The target is a HicB-like antitoxin domain protein from Desulfobacteria: MQRNADDYAALPYRVEITAIAQEEGGGYLARLPQFGRLGILGDGETPEEALRELEAAKRERFAEYLAEERAIPEPET

The starting design is a 72-residue minibinder: MSRPERVLDQFRALLDAGRSAEEILEFAEENSDVIDAAGLRELLERGVLSDAAYQWIKVRLRILARKARRAQ

Modelled complex:
Amino acid sequence: MQRNADDYAALPYRVEITAIAQEEGGGYLARLPQFGRLGILGDGETPEEALRELEAAKRERFAEYLAEERAIPEPET
Amino acid sequence: MSRPERVLDQFRALLDAGRSAEEILEFAEENSDVIDAAGLRELLERGVLSDAAYQWIKVRLRILARKARRAQ
């Protein structure tokens, strides 16, 4: 009885959203900082779009971790 | 040779040497002010990428496309 990717995606990992400078292209970047700079991230023209992309990225990455039998760290507090 | 030229040469050399996708991607992120869309598309064409690396490159290419549109 272990968590699947959706179960991990529901855990309260901290989310950071930052605006991308106009000279760098604009838009927004959402990420889970606990997973590093290359870890789990999404982007969009709006914060809402960036968050939707982040949710998709969470599911994809967690599924990959589980398929590789890699441990997924618990949310840090 | 200028830093931008050195960085692009180093990036190309990493791709040619067959370094892991994660190593190449870390270099690209560290030098994101220089690494361009052509280099990232070349990395995609190598075809040995984890979902995380592929995801990062997709995001980076979209950001670069926005930047190019704004420069026009």

The site is largely acidic. The binder's fourth helix lies across it, with R62, R66 and R69 pairing with target D43 and E45, while W56, V59 and I63 cover the nonpolar target residues L38, L41 and I20. Its second helix meets the target loop that carries R37 and L38. Nothing here has been measured: all structures and effects on binding are computed predictions.

Round 1 introduces V59I, R66E, K67R and R69G, and ranks lower than the starting design, which remains the template. Binder R66 forms salt bridges with target D43 and E45, and binder R69 also pairs with E45. Reversing one charge and deleting the other probably turns attraction into repulsion, although the variant cannot be placed reliably on the target.

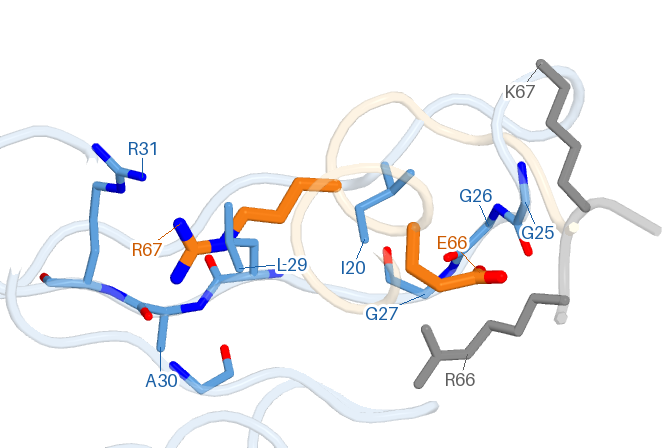
R66E and K67R overlaid on the earlier pose near target I20, G25 and G26, with old side chains gray, new ones orange and target residues blue. Each close-up shows one of several predicted models, with close polar atoms joined by dashes; the text counts only contacts that most of the models share.

In round 2, A52R, Q55M, R66N and R70F are together computed to be unfavorable. In the template, A52 rests against target R61, Q55 hydrogen-bonds to target E60 and the L41 backbone, and R70 hydrogen-bonds to target Q22. The new arrangement is uncertain, but arginine at 52 would face a like charge, and the other substitutions remove polar or charged groups that the interface uses.

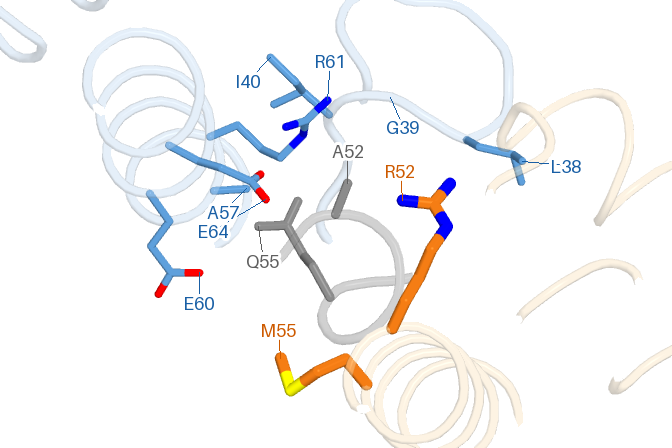
Q55M and A52R overlaid on the earlier pose near target A57, E60 and R61.

Round 3 pairs L25I with Q55N, and the design ranks higher. Isoleucine keeps the contact that leucine makes with target L38, and binder E22 now touches that residue too. Asparagine, one methylene shorter than glutamine, gives up the hydrogen bonds to target L41 and E60 and the packing against A57. These contacts do not readily explain the gain. Both substitutions enter the template.

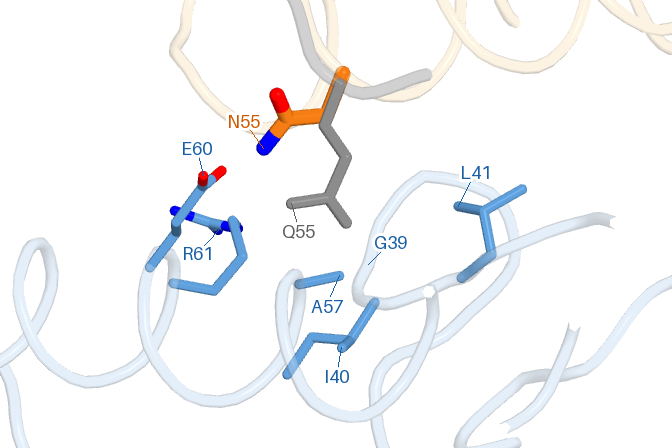
Q55N with target L41, A57 and E60.

D51R and N55D, in round 4, rank lower. Binder D51 sits near the like charge of target E64, and arginine replaces that contact with a salt bridge to target E60. However, the new aspartate at 55 brings its own negative charge close to E60. Binder E22 and I25 also leave target L38, and binder R62 loses a salt bridge to target E53, so the costs appear to outweigh the new ion pair.

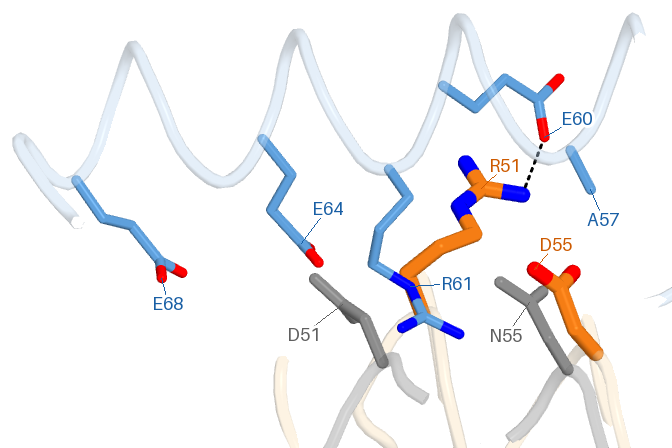
D51R and N55D with target E60, R61 and E64.

Round 5 combines E26R with K67A and is computed to be unfavorable. The template's E26 forms a salt bridge with target R37, while its K67 lies against target E24 and G25. No dependable pose emerges, but arginine at 26 would confront another arginine, and alanine is probably too short to reach the E24 loop.

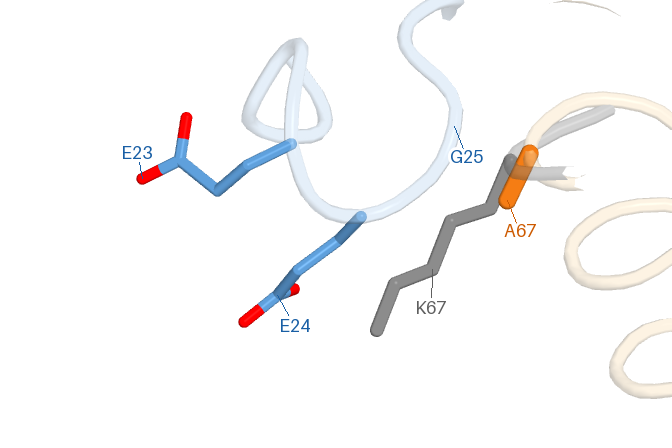
K67A beside target E23, E24 and G25.

With I25K and R62I, round 6 ranks below the template. Binder I25 offers a nonpolar surface to target L38, and binder R62 bridges target D43 and E53. The variant's position is unresolved, though both changes look mismatched: one brings a charge to a leucine, and the other brings a hydrocarbon to carboxylates.

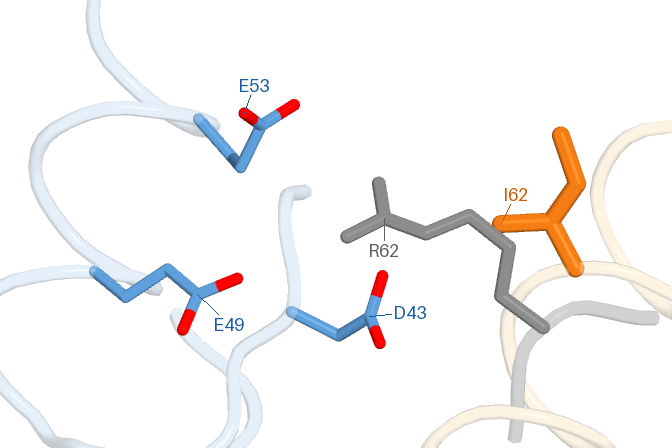
R62I overlaid on the earlier pose near target D43, E49 and E53.

Round 7 tests N55H and R62M, which rank far lower. Binder N55 has no persistent partner in this template, so the more evident loss is at 62. Methionine is long and flexible like arginine, but it cannot form salt bridges with target D43 and E53. Without a trustworthy model of the complex, a penalty from the bulkier histidine remains possible too.

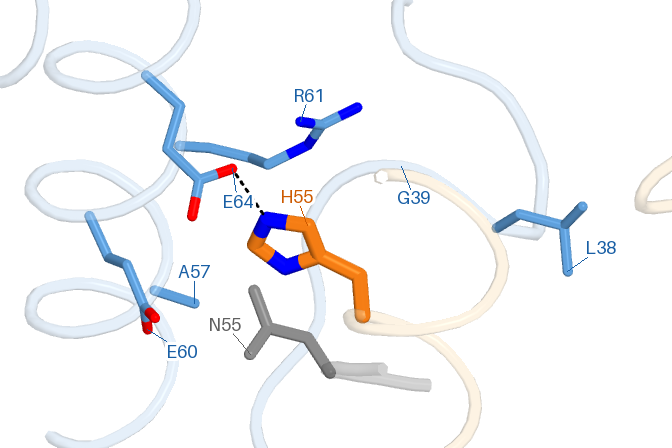
N55H with target A57, E60 and R61.

E26D, R62P, R66K and R69F, the substitutions of round 8, are computed to be strongly unfavorable. They replace the row of binder arginines facing target D43 and E45, and shorten the acid that pairs with target R37. Proline also lacks the backbone NH needed within a helix and may distort the fourth one. The pose is too uncertain to separate these effects.

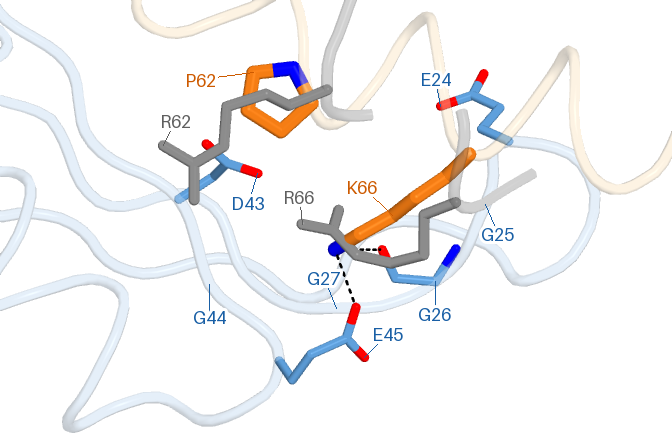
R66K and R62P with target G25, D43 and E45.

Round 9 brings E30M, A52H, R66K and R69S, and ranks far lower. Binder E30 has no lasting target contact, whereas R66 both pairs with target D43 and E45 and hydrogen-bonds to the target G26 backbone. Lysine keeps the charge but lacks arginine's broad fan of hydrogen-bond donors, and serine at 69 cannot keep the salt bridge to E45. These are plausible costs, though the variant has no well-defined pose and histidine at 52 may contribute.

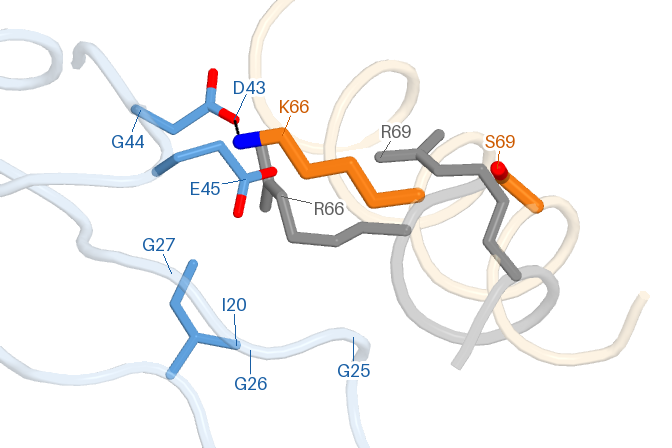
R66K and R69S with target G26, D43 and E45.

In round 10, E22M and A52H are computed to be highly unfavorable. The template's E22 touches target L38, and its A52 fits against target R61. Here the binder's arginines are intact, yet the complex still cannot be modelled with confidence. An imidazole ring may be too large for the space alanine occupies, but the change at 22 could share the blame.

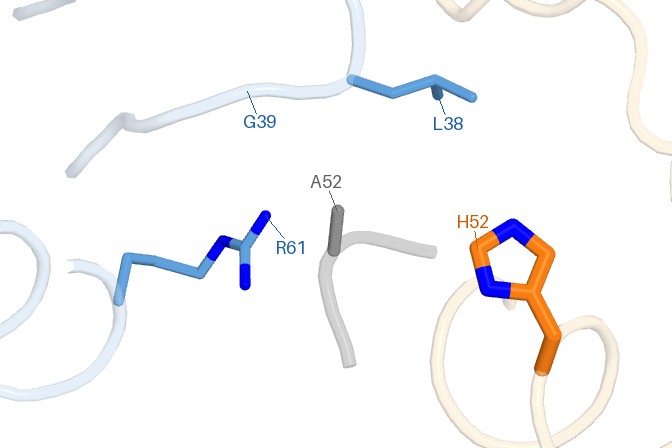
A52H overlaid on the earlier pose near target L38, G39 and R61.

I25H and K67R rank lower in round 11. Histidine would present a more polar surface than isoleucine to target L38, while arginine would retain lysine's charge beside target E24 and G25. The first is the larger chemical change, but with the variant's placement in doubt, neither can be singled out.

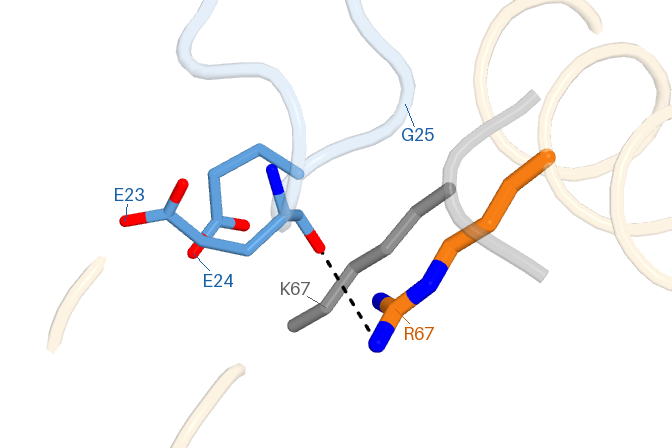
K67R beside target E23, E24 and G25.

Round 12, with R66H and K67N, ranks far below the template. Both replacements are shorter and largely uncharged. Although no reliable structure results, they would be expected to forfeit the salt bridges from binder 66 to target D43 and E45 and to loosen the hold on the target loop from E24 to G26.

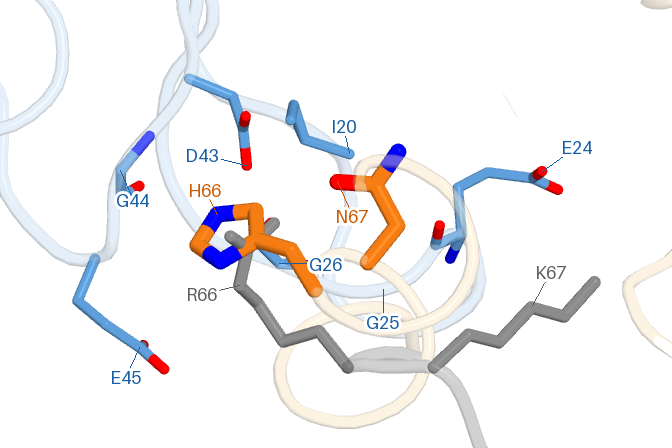
R66H and K67N overlaid on the earlier pose near target E24, G25, D43 and E45.

R62G and R69T make up round 13 and are computed to be strongly unfavorable. The original arginines reach target D43, E53 and E45, and neither replacement offers their length or charge. Glycine may also weaken the helix. The variant finds no convincing pose, which suggests that binder R66 cannot secure this acidic patch alone.

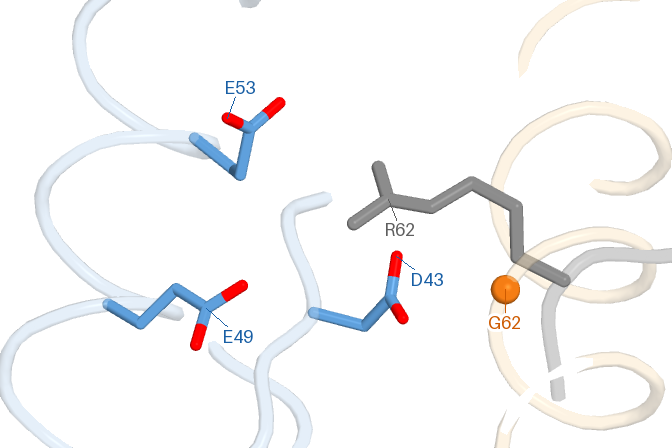
R62G with target D43, E49 and E53.

Round 14 introduces R12A, G39D, R41Q and L61R, and the design ranks far higher. None of these binder positions previously holds a steady contact with the target, and afterward only 39 does: its aspartate forms a salt bridge with target R37 and lies against L38. Nearby on the third helix, binder E42 meets target G36 and hydrogen-bonds to the R37 backbone, while binder L43 reaches target L38. Binder E22 and I25 release that leucine, and binder R62 loses its bridge to target E53.

The third helix thus takes over L38 from the second. G39D is the likeliest cause, since it supplies a complementary charge for this loop, but the other substitutions could help by altering how the helices pack. All four pass into the template.

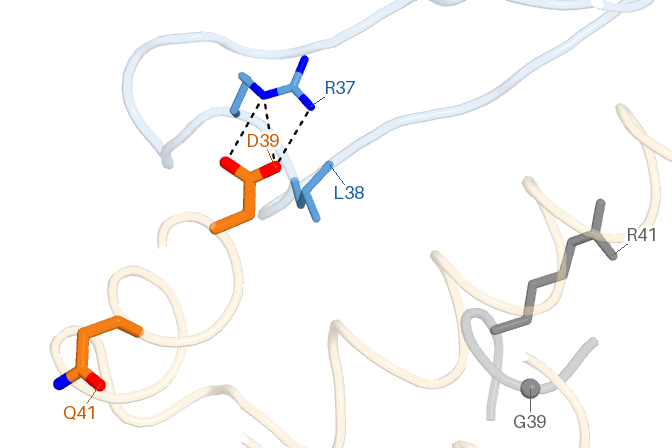
G39D and R41Q near target R37 and L38, with the old binder overlaid on the new pose.

In round 15, K58P with K67R ranks far lower. Arginine at 67 keeps the packing against target E24 and G25 and adds a salt bridge to E24. Binder K58 only grazes target E53, so little direct contact is lost there, but proline probably disturbs the main binding helix. Contacts shift elsewhere too: binder R46 leaves target Q34 and F35, while binder A38 and E42 gain contacts on the target's R37 loop.

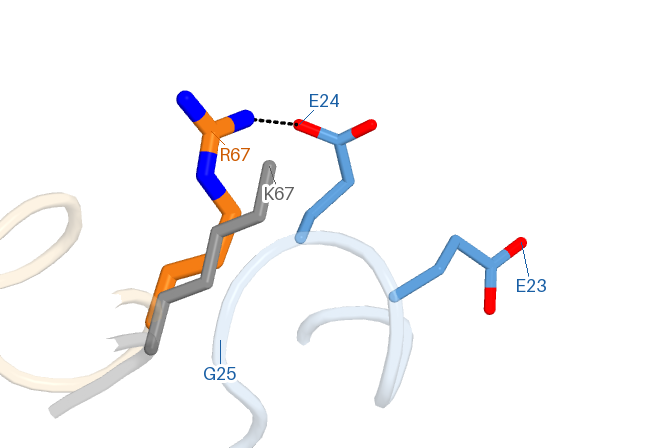
K67R with target E23, E24 and G25.

Round 16 combines D51S, R62I, I63L and R66K, a set computed to be very unfavorable. In this template R62 pairs with target D43 and E49 and hydrogen-bonds to the D43 backbone, roles an isoleucine side chain cannot fill. Binder I63 against target I20 and binder R66 against target D43 undergo milder changes. Loss of R62 is a reasonable suspect, but the geometry is undetermined, and the effect of serine at 51 cannot be read from this result.

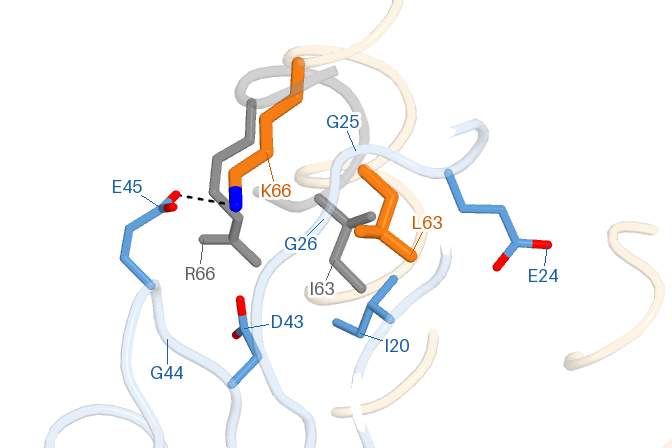
R66K and I63L with target I20, D43 and E45.

R46L and D51S, in round 17, rank higher and are kept. Binder R46 hydrogen-bonds to the backbone of target Q34 and F35, whereas leucine settles against target L38 and G39, extending the nonpolar cover there. Serine at 51 removes a negative charge near target E64 and E68, hydrogen-bonds to E64 and touches E60. Binder A38 and E42 gain hydrogen bonds at target R37 and L38, although some contacts lapse, including binder V48 against target Y65. Either substitution, or both, could account for the gain.

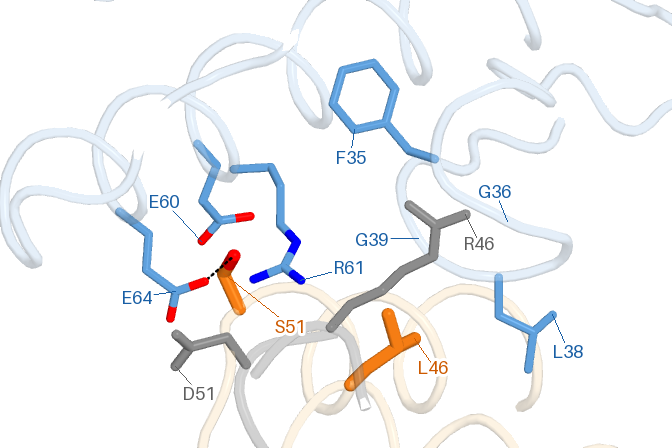
D51S and R46L with target F35, L38, G39, E60 and E64.

The best design overall carries R12A, L25I, G39D, R41Q, R46L, D51S, Q55N and L61R. It ranks far higher than the starting design, and its interface is predicted with confidence.

Its sequence is: MSRPERVLDQFAALLDAGRSAEEIIEFAEENSDVIDAADLQELLELGVLSSAAYNWIKVRRRILARKARRAQ

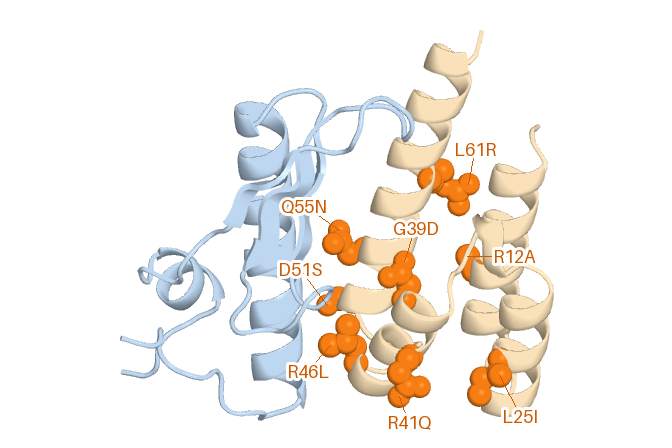
The whole final complex, with the target pale blue, the binder pale orange and side chains that differ from the start as orange spheres.

The predictions favor a binder that presents a row of positive side chains to the acidic surface around target D43 and E45. Arginines at binder 62, 66 and 69 form its center, flanked by K58, K67 and R70, which meet target E53, E24 and Q22 respectively. Every variant that replaces a central arginine ranks lower, even with lysine at 66, although none tests such a change alone. Beside this row, binder W56, V59 and I63 supply nonpolar cover for target L38, L41 and I20. Toward the start of the helix, small neutral residues are preferred: serine at 51 by target E64, alanine at 52 against target R61, and asparagine at 55, which in the final model reaches the target L41 backbone.

At the target's R37 and L38 loop the preferred charge reverses. Here the predictions favor acids at binder 39 and 42 to pair with the arginine, and leucines at 43 and 46 to enclose L38. They disfavor designs that set like charges face to face, put a bulky residue at 52, strip the central arginines, or place proline within the fourth helix.